Researcher: What surface does the binder cover on this Smr/MutS family protein from Geminicoccus harenae?

Target: TQPPAPPPSPMPMPRPAVSRPVTRRADRSGPVDLDRRTWQRLHRGEMIVEARLDLHGLTQIAAYDRLAAFIDHAWRVGSRCVLVITGRGSGDVGILRTMTPRWLDEIPMRDKVLAYTQAKTHHGGAGALYVLIRRRRIG

Starting binder: QDDDLKELIEIFMNFFKAFAKHIQQDPPDPEDVEEFFEFFTDFFKDADISYEEFYKEFTSFFEKFLKSQ

Predicted structure:
Amino acid sequence: TQPPAPPPSPMPMPRPAVSRPVTRRADRSGPVDLDRRTWQRLHRGEMIVEARLDLHGLTQIAAYDRLAAFIDHAWRVGSRCVLVITGRGSGDVGILRTMTPRWLDEIPMRDKVLAYTQAKTHHGGAGALYVLIRRRRIG
Amino acid sequence: QDDDLKELIEIFMNFFKAFAKHIQQDPPDPEDVEEFFEFFTDFFKDADISYEEFYKEFTSFFEKFLKSQ
Repeated sequence: TQPPAPPPSPMPMPRPAVSRPVTRRADRSGPVDLDRRTWQRLHRGEMIVEARLDLHGLTQIAAYDRLAAFIDHAWRVGSRCVLVITGRGSGDVGILRTMTPRWLDEIPMRDKVLAYTQAKTHHGGAGALYVLIRRRRIG
Repeated sequence: QDDDLKELIEIFMNFFKAFAKHIQQDPPDPEDVEEFFEFFTDFFKDADISYEEFYKEFTSFFEKFLKSQ
């Protein structure tokens, strides 16, 4: 005589419902129904900007130091795009607008900056830059 | 809706122009080129945008840009 094996676990096996294909987004192309938060971020440019630094009102020496530290931090933490506000005005603020791109193009910041461009109007326009940060490479 | 996509493309094209200017001044490291496109590919994937269509248009623009230089 052979004792029967215990029955397999009594999990109810629900009859698989005929799954209707979930094809609305997998099969269809296009951003016909983007998430509202995503569209708001795209519209405001916030999808790109992960951090911001405001240099207006600083002396050139202070602005350089703050920018260098900010770029180094962004690079270390893996930020991809940041906003640097220089102000557009005349006088002292105009000098930061002129000098910031040069500083971004020079060593040591150049080694951490992939590109930069003027920000859109709602982020400051001519008085601000979007800055793409290089990936930090370990190898 | 189409205006939002066009706005995104405009931001990308402004970055691309700035990046291409750096390429002309210094020969680019191929890794920098790959990194630039990887950033926007990841970004478009997160936004659920048809980046295949975007990539096609971008490739055409890039070739015309290089030709006009």

Modeller: The minibinder lays two helices over strands bearing target L114, Y130 and L132, bordered by positive R80, R110, K120, R134, R135 and R137. Binder phenylalanines cover the hydrophobic middle, and acidic residues meet the rim. All structures and outcomes here are a prediction model's view, not laboratory measurements.

Researcher: Each variant is compared with its parent, the best design so far. What do E38->P and F39->K do in helix 2?

Modeller: The pair is predicted to be harmful, and the binder's placement becomes uncertain. E38 forms a salt bridge with target R135, while F39 rests against target R80 and L132. Proline may disrupt the helix and lysine may be repelled by the arginines.

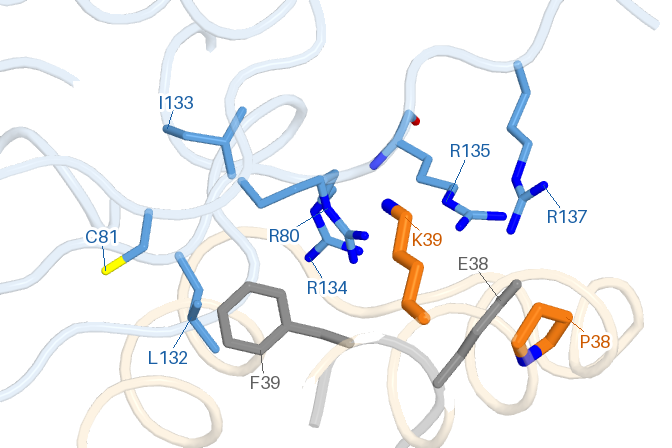
E38->P and F39->K overlaid on the parent's pose near target R80, L132 and R135, with old side chains gray, new ones orange and target residues blue. Dashes in these pictures mark polar contacts in a single prediction; only those that persist from model to model count as bonds in the text.

Researcher: And E38->R alone?

Modeller: It ranks worse, with no reliable pose. The charge reversal replaces attraction to target R135 with likely repulsion.

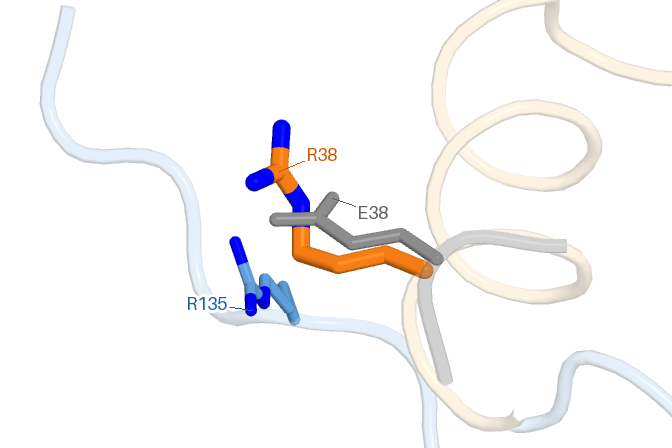
E38->R overlaid on the parent's pose beside target R135.

Researcher: What about D4->G in helix 1?

Modeller: It is predicted to be harmless, without a gain, so the parent stays. D4 only grazes target H43, and glycine finds no lasting partner as the pose moves.

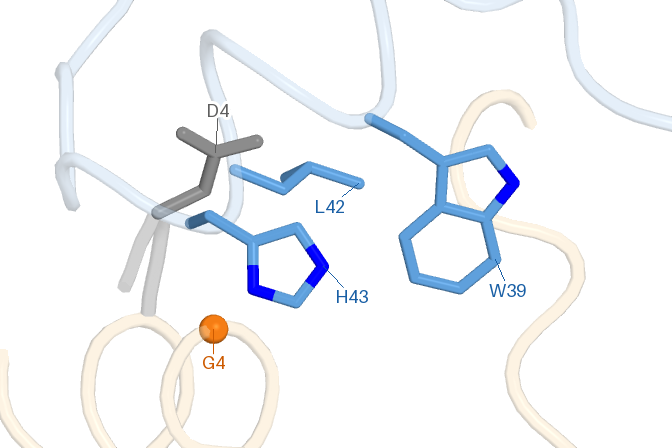
D4->G with target W39, L42 and H43.

Researcher: H22->R with F44->L?

Modeller: This variant is expected to be a stronger binder and becomes the parent. H22, in helix 1, hardly reaches target D105 and L114. The longer arginine makes a salt bridge to D105 and a hydrogen bond to the L114 backbone, despite nearby target R110. In the shifted pose, binder E7 gains target H122 and binder I11 gains target Y130, while binder F19 leaves L114. Position 44 has no stable contact either way, so arginine is the likelier contributor, though it is not isolated.

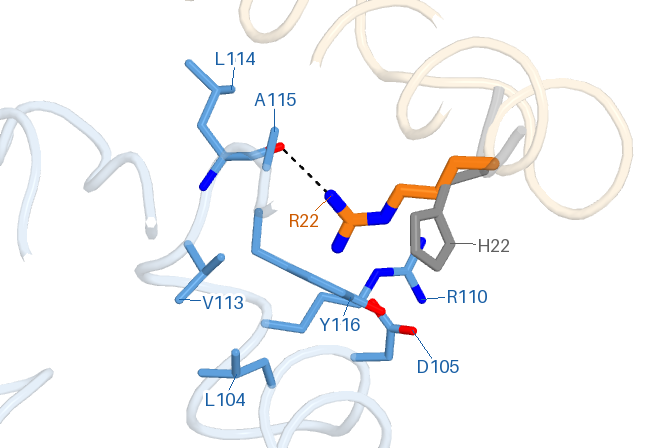
H22->R with target D105, R110 and L114.

Researcher: F15->L, in helix 1?

Modeller: It ranks about the same and is not kept. The ring spans target A115, Y116, T117, Y130 and L132, whereas leucine retains only T117. The binder shifts and its F19 regains target L114, perhaps compensating.

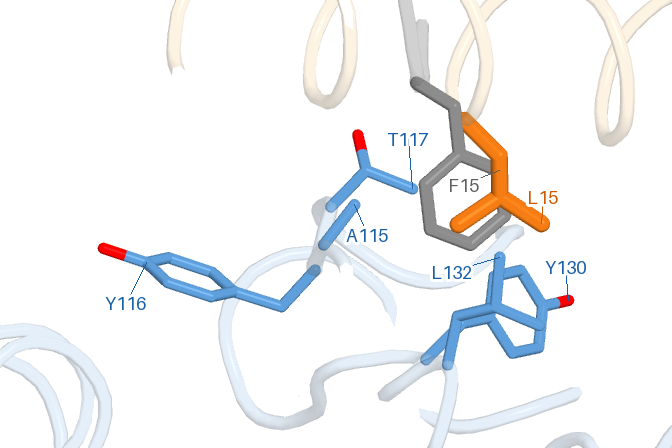
F15->L with target A115, Y116, T117, Y130 and L132.

Researcher: Suppose F15->L comes with D4->G and D46->L.

Modeller: The combination is predicted to be neutral, leaving the parent in place. Glycine gives up faint contacts, L15 holds target Y116 and T117, and L46 newly meets target M47. Binder F19 again recovers target L114.

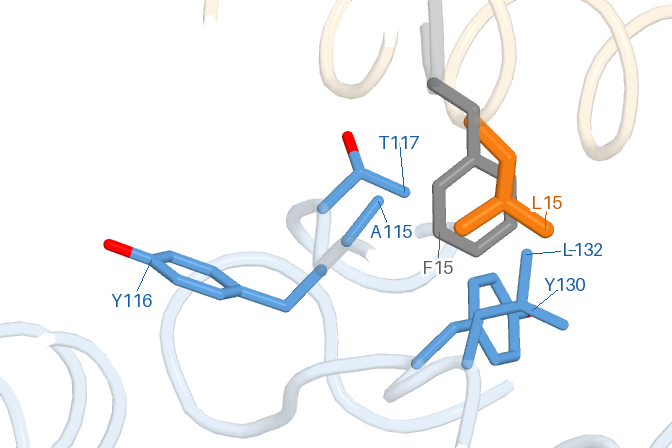
F15->L with target Y116, T117 and their neighbors.

Researcher: How about E35->W, D42->W and K45->V in helix 2?

Modeller: Expect a much weaker binder, with no dependable placement. E35 lies against target L114 and R135 and pairs with R137. D42 skims target R80 and R135, and K45 has no regular partner. Trading two acids for bulky rings probably suits this positive rim poorly.

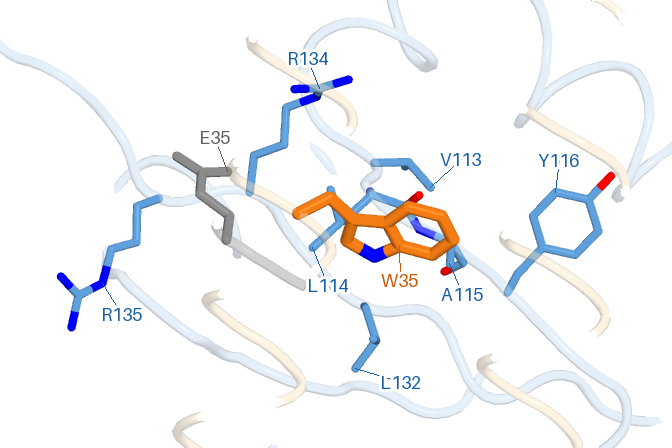
E35->W overlaid on the parent's pose near target L114, R134 and R135.

Researcher: D46->A by itself?

Modeller: That ranks worse, and the pose becomes uncertain. D46, in helix 2, has no consistent target contact, so the contacts do not explain this.

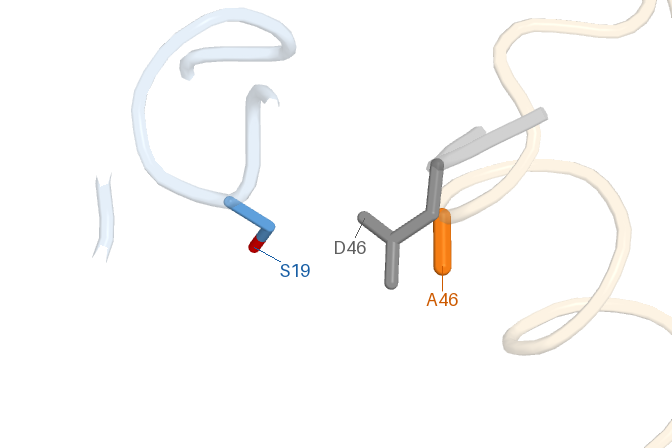
D46->A overlaid on the parent's pose with target S19.

Researcher: What does F39->W do?

Modeller: It is predicted to be very harmful, leaving the binder without a clear position. F39 leans on target R80, and the larger indole may not fit there.

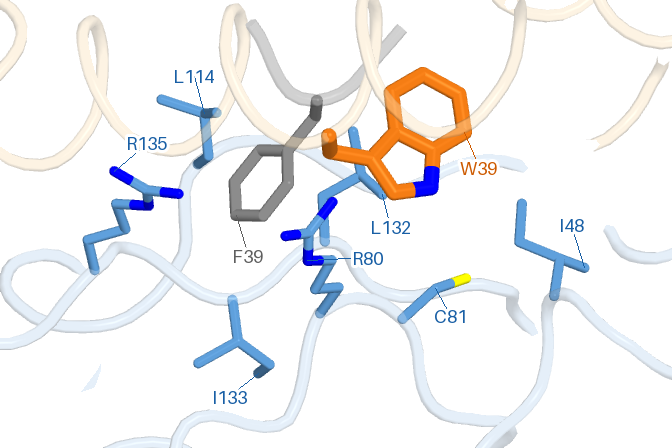
F39->W overlaid on the parent's pose near target R80, C81 and L132.

Researcher: E10->P, F15->M and F39->Y?

Modeller: Together they rank worse. M15 preserves the ring's contacts, and Y39 extends from target R80 to M47, C81 and L132. However, P10 loses the salt bridge to target K120, and binder E7 and I11 also leave K120 as the pose changes. Proline distorting helix 1 is a plausible cause, but none of these substitutions is isolated.

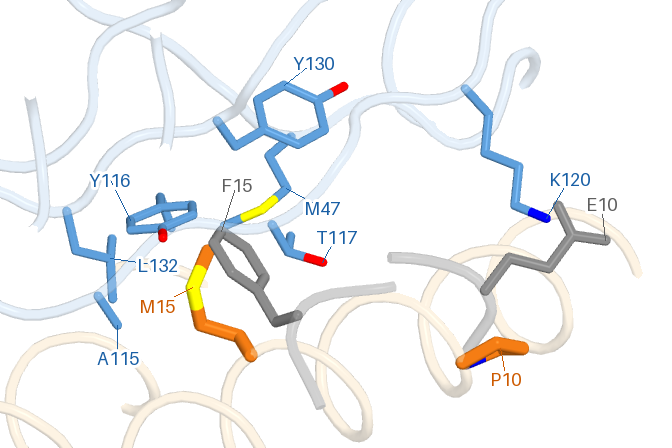
F15->M and E10->P with target T117, K120, Y130 and L132.

Researcher: And I11->N with K45->P?

Modeller: This is expected to be a far weaker binder, and its pose is unresolved. I11 sits against target K120 and Y130, where asparagine offers less nonpolar surface. K45 makes no lasting contact, but proline could break helix 2. Either may be responsible.

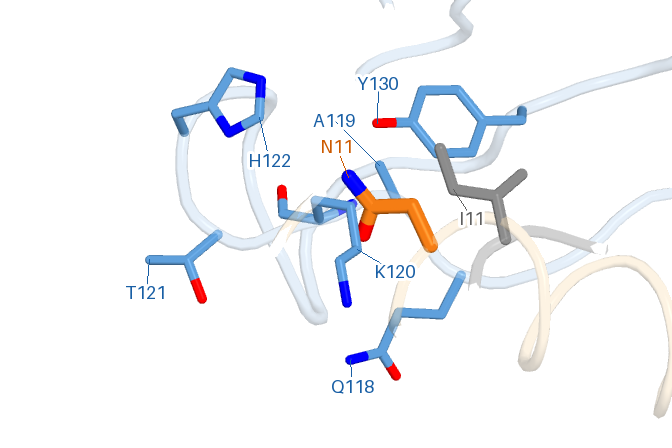
I11->N overlaid on the parent's pose near target K120 and Y130.

Researcher: What about D4->G alone on the present parent?

Modeller: Here it is predicted to be helpful and is carried forward. Light contacts with target Q40, H43 and R44 shrink to just R44, and the pose shifts. The contacts offer no clear reason for the gain. Since the same substitution is neutral in the starting design, context seems to matter.

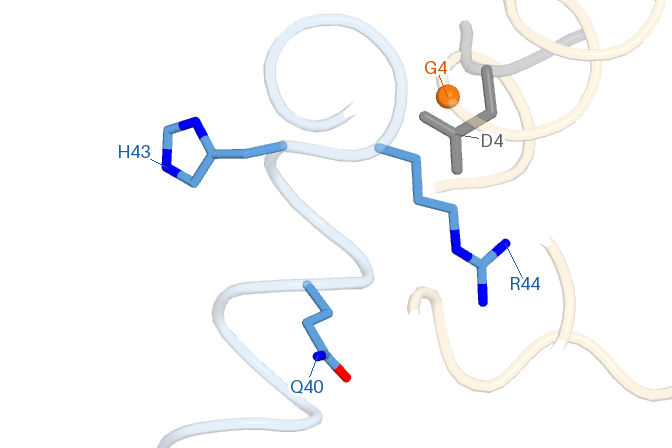
D4->G with target Q40, H43 and R44.

Researcher: Take I11->T, A18->S, F36->L and F43->T together.

Modeller: The variant ranks better and becomes the parent. T11 keeps target Y130, exchanging target I48 and K120 for M47. Where alanine only brushes target Y116, S18 hydrogen-bonds to its backbone. L36 holds target L114 but loses L132, and T43 gives up target M47 and I48. Binder L8 now reaches target G45, and binder R22 adds target V113 and the R110 backbone. Smaller side chains may let the helices settle differently, though no single substitution can take the credit.

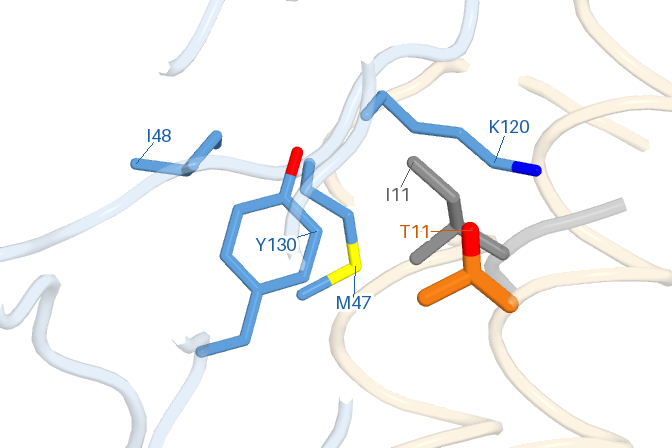
I11->T with target M47, I48, K120 and Y130.

Researcher: F12->Y, Q25->R and D48->S?

Modeller: These are predicted to be strongly harmful. Either ring at 12 only grazes target M47, R25 loses glutamine's faint contact with target R110, and loop position 48 stays unpartnered. As the binder moves, its F19 leaves target L114 and its R22 loses target V113 and the R110 backbone. Added positive charge near R110 may be the trouble.

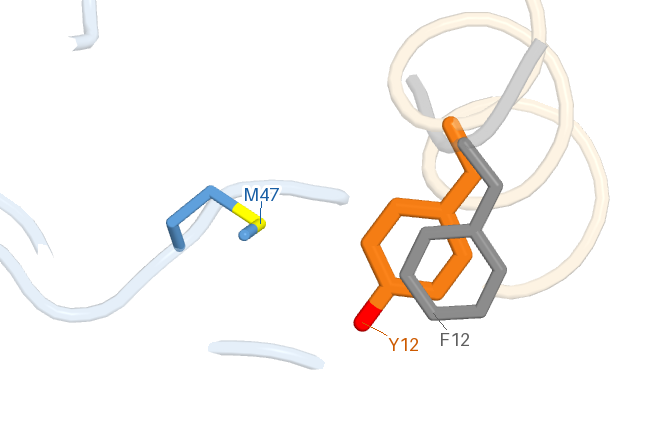
F12->Y beside target M47, with the old binder overlaid on the new pose.

Researcher: What happens with I23->A, P30->E and D46->A?

Modeller: The set is expected to give a stronger binder and is kept. Positions 23 and 30 have no stable target contact before or after, and A46 just brushes target W39 and L42 in a shifted pose. The contacts explain little, and D46->A alone ranks worse on an earlier parent, so alanine cannot simply be credited.

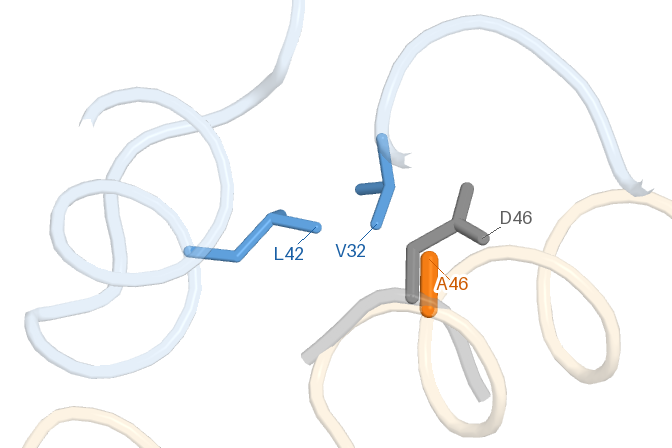
D46->A near target V32 and L42, with the old binder overlaid on the new pose.

Researcher: F15->Q with E34->M?

Modeller: That ranks far worse, with no trustworthy pose. E34, in helix 2, has no regular partner, while F15 covers the patch around target Y130 and L132. Given that leucine is tolerated, glutamine's polarity is the likelier problem.

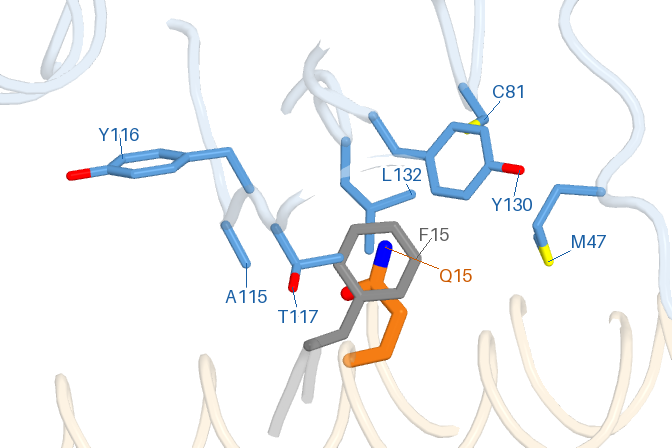
F15->Q overlaid on the parent's pose near target Y116, Y130 and L132.

Researcher: And T41->S with I49->L?

Modeller: The pair is predicted to be helpful and is retained. Neither position, one in helix 2 and one in the following loop, holds a target contact before or after. The pose shifts, but the contacts do not account for the gain.

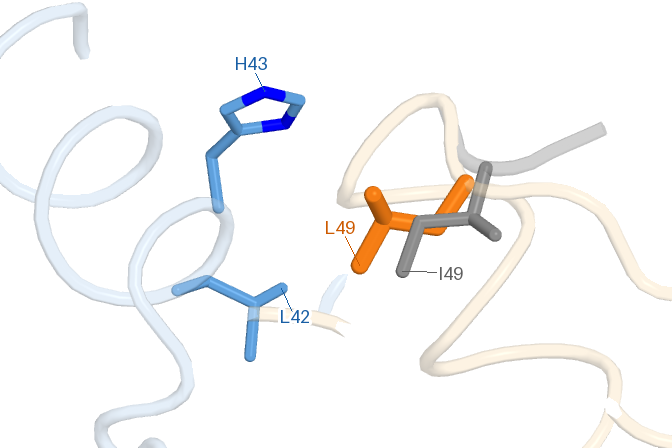
I49->L with target L42 and H43.

Researcher: Which design comes out best overall?

Modeller: That last variant, which ranks far better than the start and has a confidently predicted interface.

Final binder: QDDGLKELIETFMNFFKSFAKRAQQDPPDEEDVEELFEFFSDTLKAADLSYEEFYKEFTSFFEKFLKSQ

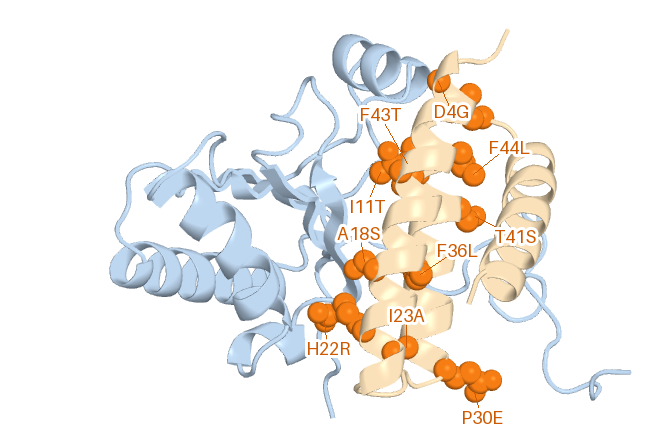
The final complex, with the target pale blue, the binder pale orange and side chains that differ from the start as orange spheres.

Researcher: So what does this target want from a binder?

Modeller: The predictions favor a hydrophobic center. Binder F15 covers target A115, Y116, T117, Y130 and L132, although leucine is tolerated. Binder F19 and L36 meet target L114, and binder F39 fits against target M47, R80, C81 and L132. Binder F37, F54, Y55 and F58 gather around target M13.

At the edge, they favor a small hydroxyl at binder 18 for the target Y116 backbone, and arginine at binder 22 for target D105 and nearby backbone groups, though both arrive with other substitutions. The positive rim suits acids: binder E10 for target K120, D26 for R110, D29, E31 and D32 for R137, E35 and E38 by R135, and D42 for R80.

They disfavor arginine at binder 38 and tryptophan at 39. Less certainly, because these come in combinations, avoid prolines within the helices, polar amides at 11 and 15, and bulky or positive residues facing the target's arginines.